Researcher: A glycine, with no side chain to shield its backbone, sits in a loop at this site on the target, a bacterial HxlR family transcriptional regulator.

The target sequence is MSSRLARSTCPVSRTVDIVGDKWTLMILRDAFEGLSRFSQFQRSLGVAKNILSGRLQHLVEAGVMESRPDAGGSSYREYVLTPKGEKLFHLMVALREWGADNAFTDDEPRTAYVDSRTGAALPRLQYQSPGGDEIKPEHTRPVRPDGWVAP

The starting minibinder is DRERENRYTRLSLRQLRRHLQRTAYHNPGNPEIQRLAREVIRRIERALEASPERQREVLRRAKRALYPDDADDDDDGGNFSERTLRRAAAAVA

Backbone model:
């Protein structure tokens, strides 16, 4: 596409610019699982150092992660989720949920998430109207900042 | 500032707890790893309910034990070994 676009008003597009990459999503998965050192991410993901370095730097520049000195006093840097980054929890759960439902054969084992306080499975993600009815895609439409409403 | 540092200390403790949970999850047939991971997790959880000074102390000790400078004994999955967990349990006792 040769046209120049104004800065996107689409929040999905803005999110994809930050996290819409295989390695970035896998780094986030590992960060939510408690990995924090470069070598830990590298061992977990098997990704080339230059790619990993660039993705971690991008996440730091976006304010999703922060690079800090190791609290244990080592010379190694830690990459930790910021409060902004922790807000991606629901996205990661949605990715896991869709994958578990749709990317496995019936007999393949798969991981699960539970509430560690109770042992119960996480509830399924859904939106509900104030009246309790599930909001489905056909019930939604985008609205632009200038009031334009998608058909 | 001091509040920002306290917040990151708590986040780091929670991150360690998740990594220990991950280690236990990937070692279901190893009762010693299960026991040690649970012990370190319990100490982290107590620290999260304690003063910021106690939180920093527990974090420093746990990180030094779990993430040594020289070598990472974790396998390709990034999990802690039994030896690493023993060291951590001793450090936060």
């Amino acid at each position: 596409m040769s046209s120049r676009l104004a800065r996107s008003t689409c929040p999905v597009s803005r999110t994809v610019d930050i996290v819409g990459d295989k390695w970035t999503l896998m780094i986030l998965r590992d960060a939510f699982e408690g990995l924090s050192r470069f070598s830990q991410f590298q061992r977990s993901l098997g990704v080339a150092k230059n790619i990993l370095s660039g993705r971690l730097q991008h996440l730091v520049e976006a304010g999703v992660m922060e690079s800090r000195p190791d609290a244990g006093g080592s010379s190694y840097r830690e990459y930790v989720l910021t409060p902004k980054g922790e807000k991606l929890f629901h996205l990661m759960v949605a990715l896991r949920e869709w994958g578990a439902d749709n990317a496995f054969t019936d007999d393949e084992p798969r991981t699960a998430y539970v509430d560690s306080r109770t042992g119960a499975a996480l509830p399924r993600l859904q939106y509900q109207s104030p009246g309790g009815d599930e909001i489905k895609p056909e019930h939604t439409r985008p609205v632009r900042p200038d009031g334009w409403v998608a058909p | 500032d001091r509040e920002r540092e306290n917040r990151y200390t708590r986040l780091s403790l929670r991150q360690l707890r998740r990594h220990l949970q991950r280690t236990a999850y990937h070692n279901p047939g190893n009762p010693e790893i299960q026991r040690l991971a649970r012990e370190v997790i319990r100490r982290i959880e107590r620290a999260l309910e304690a003063s910021p000074e106690r939180q920093r102390e527990v974090l420093r000790r746990a990180k030094r034990a779990l993430y040594p400078d020289d070598a990472d004994d974790d396998d390709d999955g990034g999990n802690f070994s039994e030896r690493t967990l023993r060291r951590a349990a001793a450090a936060v006792a």

Modeller: Every structure and effect here is computed, not measured. Each step makes replacements in the binder and is compared with the reference, the best design so far.

Researcher: Start with Y8R, Q15N and Y67P. Y8 hydrogen-bonds to target E66 and rests against R68. Q15 lies on that glycine, G34, and bonds to the target's L35 backbone. Y67 meets target R37 and Q40. Is the set harmful or helpful?

Modeller: Harmful, apparently, and no reliable pose emerges. Arginine could repel target R68, asparagine shortens the reach, and proline removes an aromatic ring and a backbone NH. Any of these might be responsible.

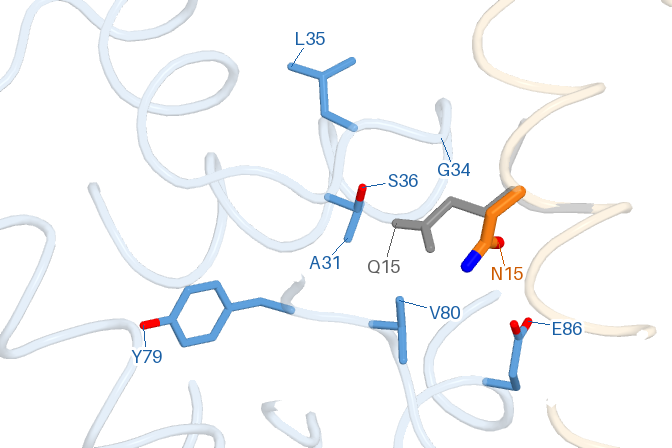
Q15N near target G34, L35 and V80, with the old side chain gray, the new one orange and target residues blue. Each close-up shows one of several predicted models, with close polar atoms joined by dashes; some don't hold up in repeat predictions, and the text doesn't count them.

Researcher: Binder S12 only grazes target V80. With S12A, how would the design fare?

Modeller: Likely worse than the reference. The model cannot place it with confidence, and so faint a contact doesn't explain why losing a hydroxyl matters.

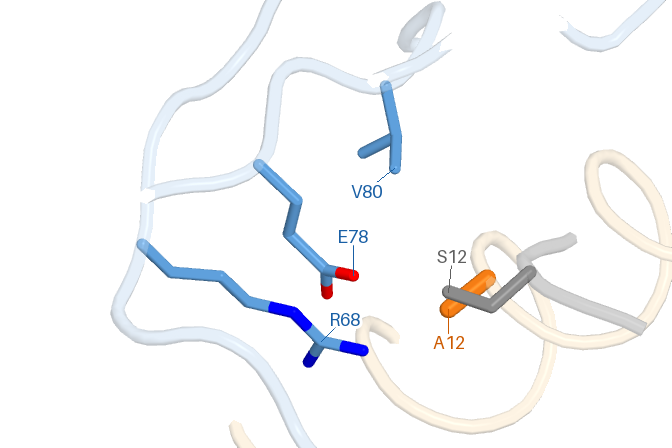
S12A beside target R68, E78 and V80.

Researcher: Take Y8W, S12A and Q21A together. Y8 sits on target E66 and R68, S12 brushes V80, and Q21 has no stable partner. Is affinity gained or lost?

Modeller: It is predicted to gain affinity, and all three carry forward. W8 spreads across target E66, S67, R68, E78 and V80. A12 skims E78 and V80, while A21 stays free. Binder L11 also settles against target V80 and P83. The broader ring plausibly covers these strands better, especially as S12A alone does worse, but tryptophan's share is not isolated.

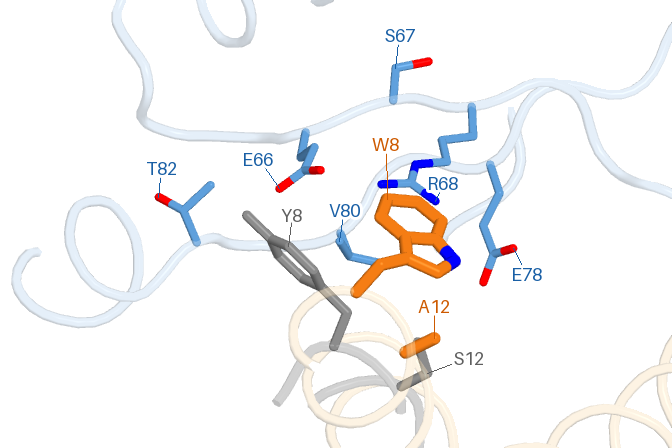
Y8W and S12A against target E66, S67, R68, E78 and V80.

Researcher: Next come W8H, D69S and A71V. W8 covers that strand patch, D69 touches target G72, and binder A71 has no lasting contact. Does this variant hold on more tightly?

Modeller: Seemingly not; its predicted grip loosens sharply, leaving no trustworthy pose. Histidine is smaller and more polar, so it may cover the patch poorly, though the two loop replacements could also contribute.

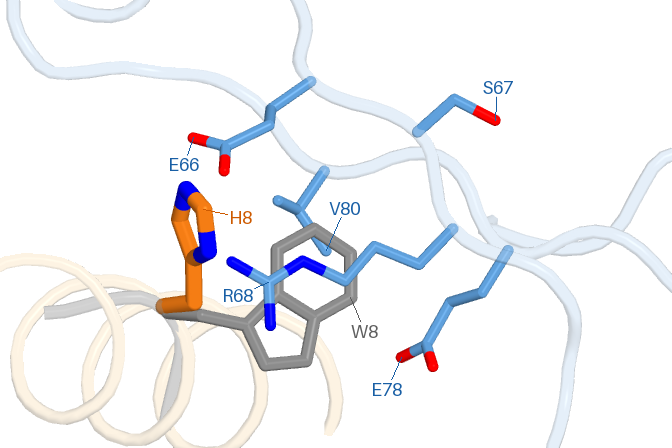
W8H laid onto the earlier design's pose, near target E66, R68 and V80.

Researcher: Q15 now bonds to the backbone of target A31 and L35 and nestles against G34 and V80. What does Q15Y do to complex formation?

Modeller: It is predicted to be strongly disfavoured, with no convincing pose. Glutamine's slim amide can both donate and accept backbone hydrogen bonds. A rigid tyrosine probably neither fits this space nor reproduces those bonds.

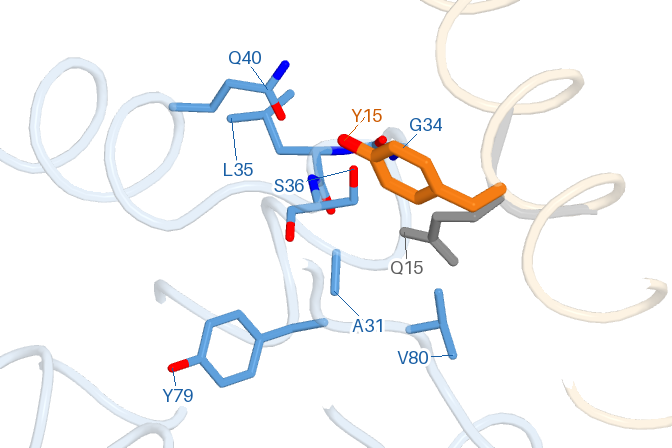
Q15Y laid onto the earlier design's pose, among target A31, G34, L35 and V80.

Researcher: Consider Y25F with T84A. Y25 bonds to the target's A112 backbone, and T84, in the binder's fourth helix, has no regular partner. Harmful or helpful?

Modeller: Helpful, the model suggests, so both stay. F25 just brushes target T111, A84 has no partner either, and binder Y67 gains a hydrogen bond to target Q40. The bond from Y25 seems dispensable. Alanine may favour the helix, but neither replacement can claim the gain alone.

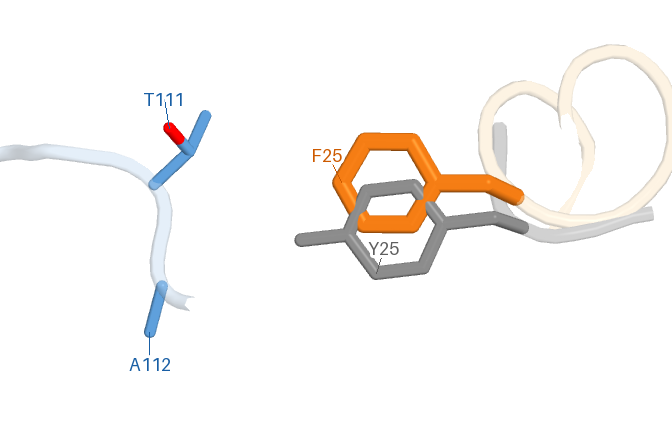
Y25F near target T111 and A112.

Researcher: K63, in the binder's third helix, forms a salt bridge with target E78. How would K63N compare?

Modeller: Likely better than the reference, which it replaces. N63 hydrogen-bonds to both D70 and E78 of the target. Binder Q15 also bonds to the target's Y79 backbone, though it releases A31. Two polar links may make up for the lost charge pair.

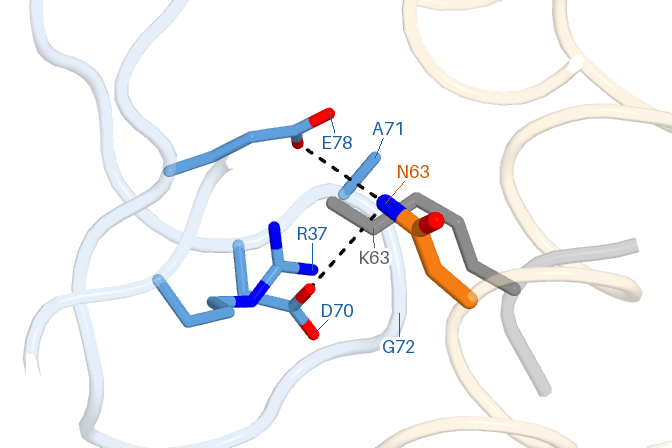
K63N near target D70, A71 and E78.

Researcher: Now H19R and D74N. H19 shares a backbone hydrogen bond with target E33 and lies against G34, L35 and Q40. Binder D74 pairs with target R43. Does affinity rise or fall?

Modeller: Predicted affinity falls steeply. R19 keeps G34 and bonds to Q40, but loses E33 and L35. N74 has no steady partner, and binder Q15 releases the target's Y79 and L81 backbone. A poorer fit at 19, the missing charge at 74, or both could explain it.

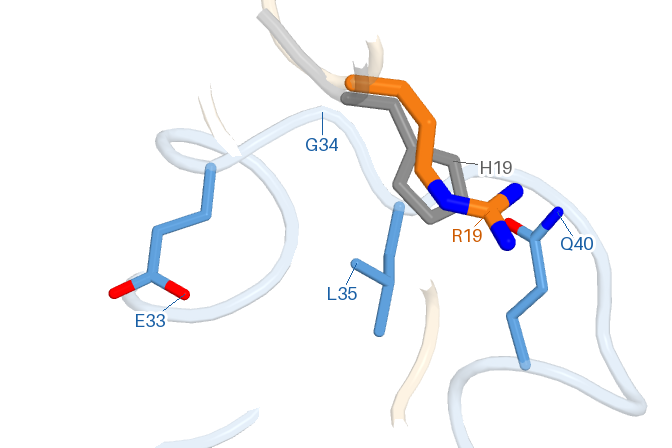
H19R near target E33, G34, L35 and Q40.

Researcher: Take R7E with N63K. R7 has no stable contact, while N63 bonds to target D70 and E78. Is the hold tighter?

Modeller: Seemingly yes, in the prediction, and both carry forward. E7 grazes target P83. K63 regains the E78 salt bridge, bonds to target S36 and leans on A71. This design differs from the earlier K63 reference only by R7E, so that replacement appears useful, though its slight contact doesn't show why. Lysine is not shown to beat asparagine.

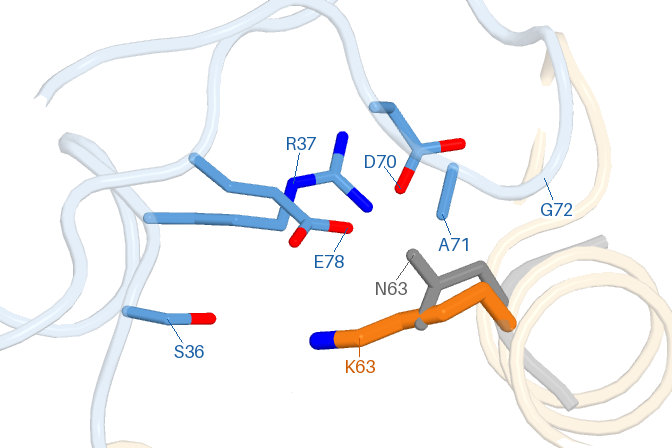
N63K near target S36, A71 and E78.

Researcher: Binder R64 rests on target G72, and binder F80 lightly touches target Q40. What do you expect from R64T with F80R?

Modeller: Complex formation is predicted to be heavily disfavoured. T64 bonds to the G72 backbone, while R80 finds no partner. Binder H19 slips off target L35 and Q40, and binder R22 loses its bond to target S44. Perhaps F80 supports the binder's shape, but the two effects cannot be separated.

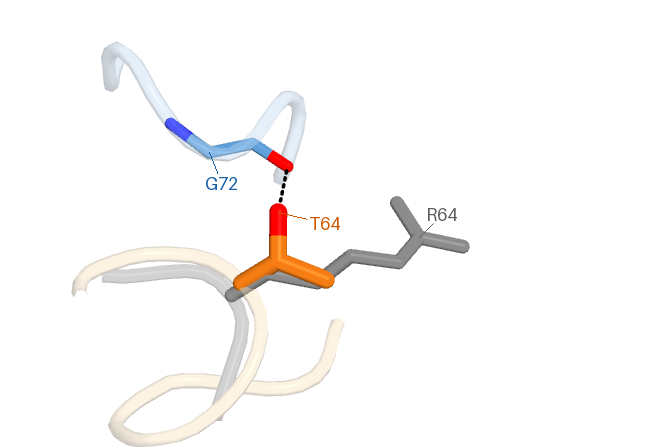
R64T beside target G72.

Researcher: R42, in the binder's second helix, makes no steady contact. Is R42E harmful or helpful?

Modeller: Neither, apparently, so the reference stands. E42 also stays clear of the target, which is probably why the charge reversal is tolerated.

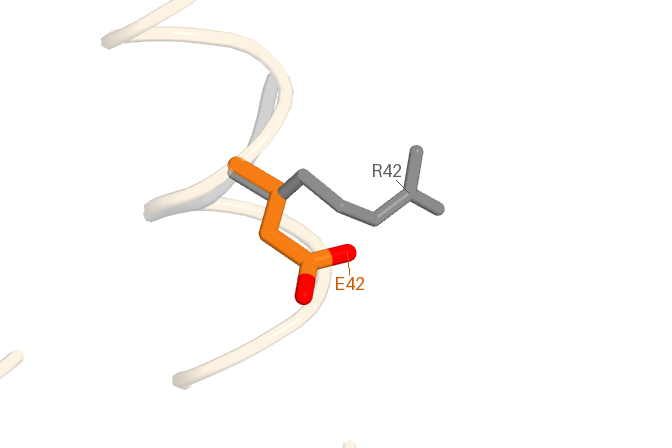
R42E, with no target residue close enough to be drawn.

Researcher: Binder E5 forms a salt bridge with target R68, and L11 sits against target P83. How would E5I with L11V fare?

Modeller: Likely far worse than the reference. Neither new residue keeps a contact. Binder W8 also leaves target V80, and Q15 loses the Y79 and L81 backbone. Isoleucine cannot pair with a charge, valine is shorter than leucine, and both are beta-branched, which may unsettle the first helix.

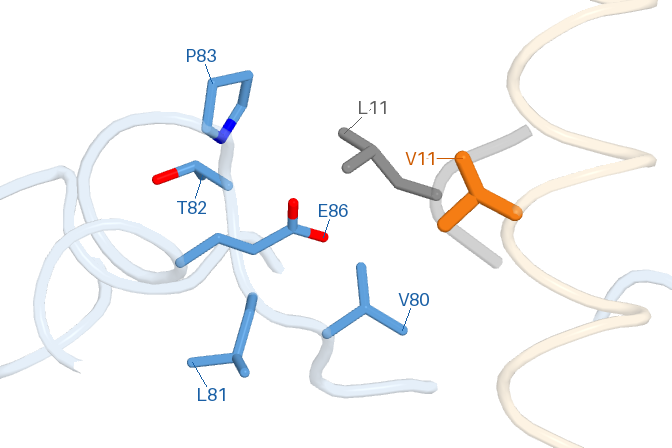
L11V near target V80, T82 and P83.

Researcher: Then Q15L and D72S. Q15 bonds to the backbone of target L35, Y79 and L81, and binder D72 pairs with target R43. Is affinity gained or lost?

Modeller: A large loss is predicted, with no dependable pose. Leucine's side chain cannot hydrogen-bond, and serine gives up the charge. Either could matter, although asparagine, tyrosine and leucine at 15 all appear in poorer variants, suggesting a need for glutamine's length and amide.

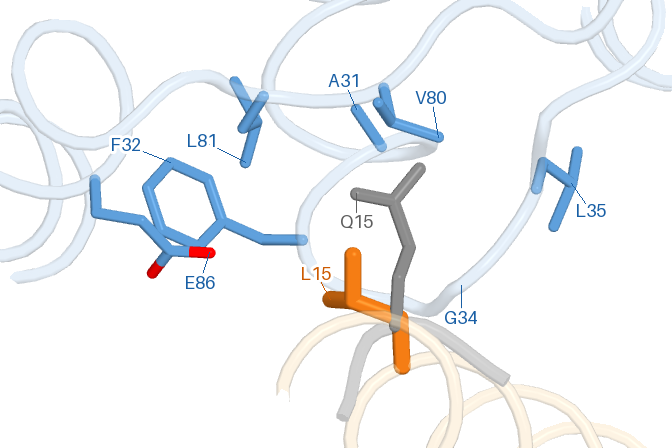
Q15L among target G34, L35, V80 and L81.

Researcher: Consider H19M, R64L and D73E. H19 meets target E33, G34, L35 and Q40, R64 lies on target G72, and D73 has no lasting partner. Does the variant grip more tightly?

Modeller: Seemingly not; its modelled grip loosens. M19 keeps G34 and L35 but loses E33 and Q40. L64 and E73 have no stable contacts, and binder Q15 again releases target Y79 and L81. Histidine's compact polar ring may seat the helix better than a flexible chain, though its role is not isolated.

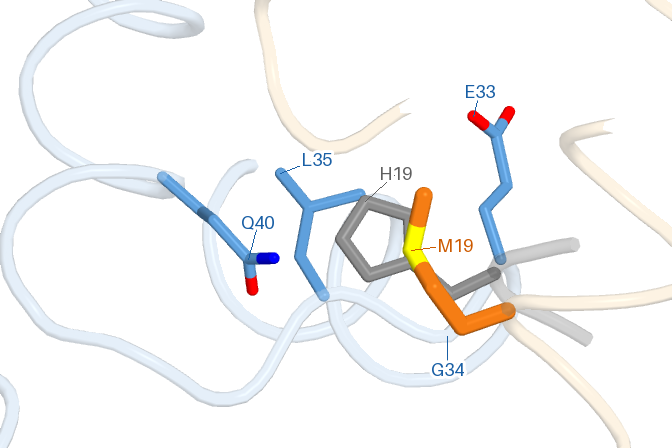
H19M near target E33, G34, L35 and Q40.

Researcher: What about R22Q with K63M? R22 pairs with target E33, lies along L35 and bonds to S44. K63 pairs with target E78, bonds to S36 and touches A71.

Modeller: Complex formation is predicted to be greatly disfavoured. Q22 merely rests against E33, and M63 against E78, so both salt bridges vanish. Since neutral asparagine does well at 63, any harm from methionine more likely reflects missing polar bonds than charge alone. The loss at 22 could matter as much.

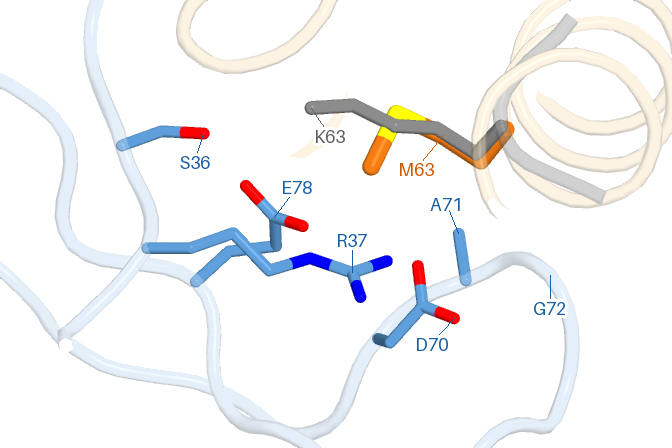
K63M near target S36, A71 and E78.

Researcher: D76, in the binder's acidic loop, has no consistent partner. Is D76A harmful or helpful?

Modeller: Helpful, by the prediction, and it is kept. A76 only skims target R43, too little to explain the gain. Removing one charge from a run of aspartates may ease repulsion within the loop.

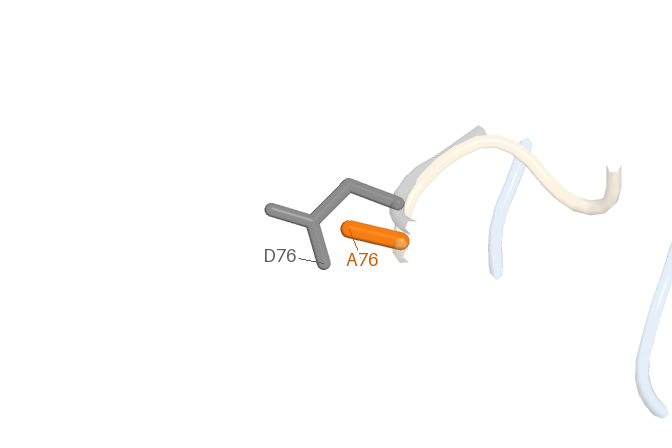
D76A, with no target residue close enough to be drawn.

Researcher: Which design is best overall?

Modeller: That one, carrying R7E, Y8W, S12A, Q21A, Y25F, D76A and T84A. It is predicted to be far better than the start, with a confidently modelled interface.

Its sequence is DRERENEWTRLALRQLRRHLARTAFHNPGNPEIQRLAREVIRRIERALEASPERQREVLRRAKRALYPDDADDDDAGGNFSERALRRAAAAVA

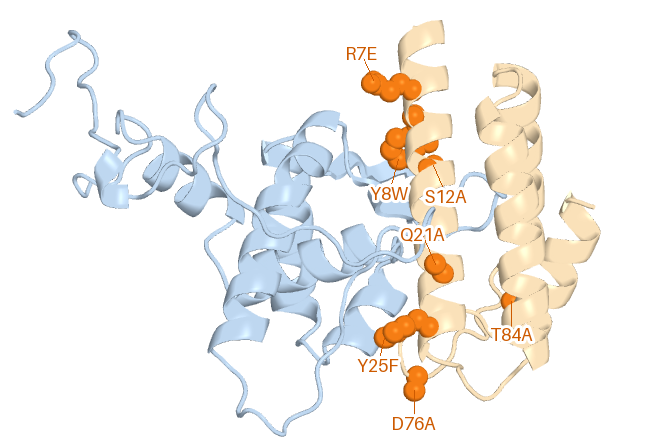
The whole final complex, with the target pale blue, the binder pale orange and side chains that differ from the start as orange spheres.

Researcher: What does this target want from a binder?

Modeller: The predictions favour a first helix with a broad aromatic at 8 over target E66, R68 and V80, and glutamine at 15 bonding to the backbone of target L35, Y79 and L81. Along that helix, the best design pairs binder E5 with target R68, L11 with P83, H19 with the G34 loop and R22 with E33, though these positions are only changed in combinations.

Beyond it, they favour a polar side chain at 63, lysine or asparagine, facing target E78, and binder aspartates at 72 and 74 near target R43. An unpartnered acid such as D76 can go, and position 42 tolerates either charge. They argue most directly against a bulky ring at 15, and more tentatively against shrinking 8 or 11, replacing H19, or trading the interface's polar links for hydrophobic side chains.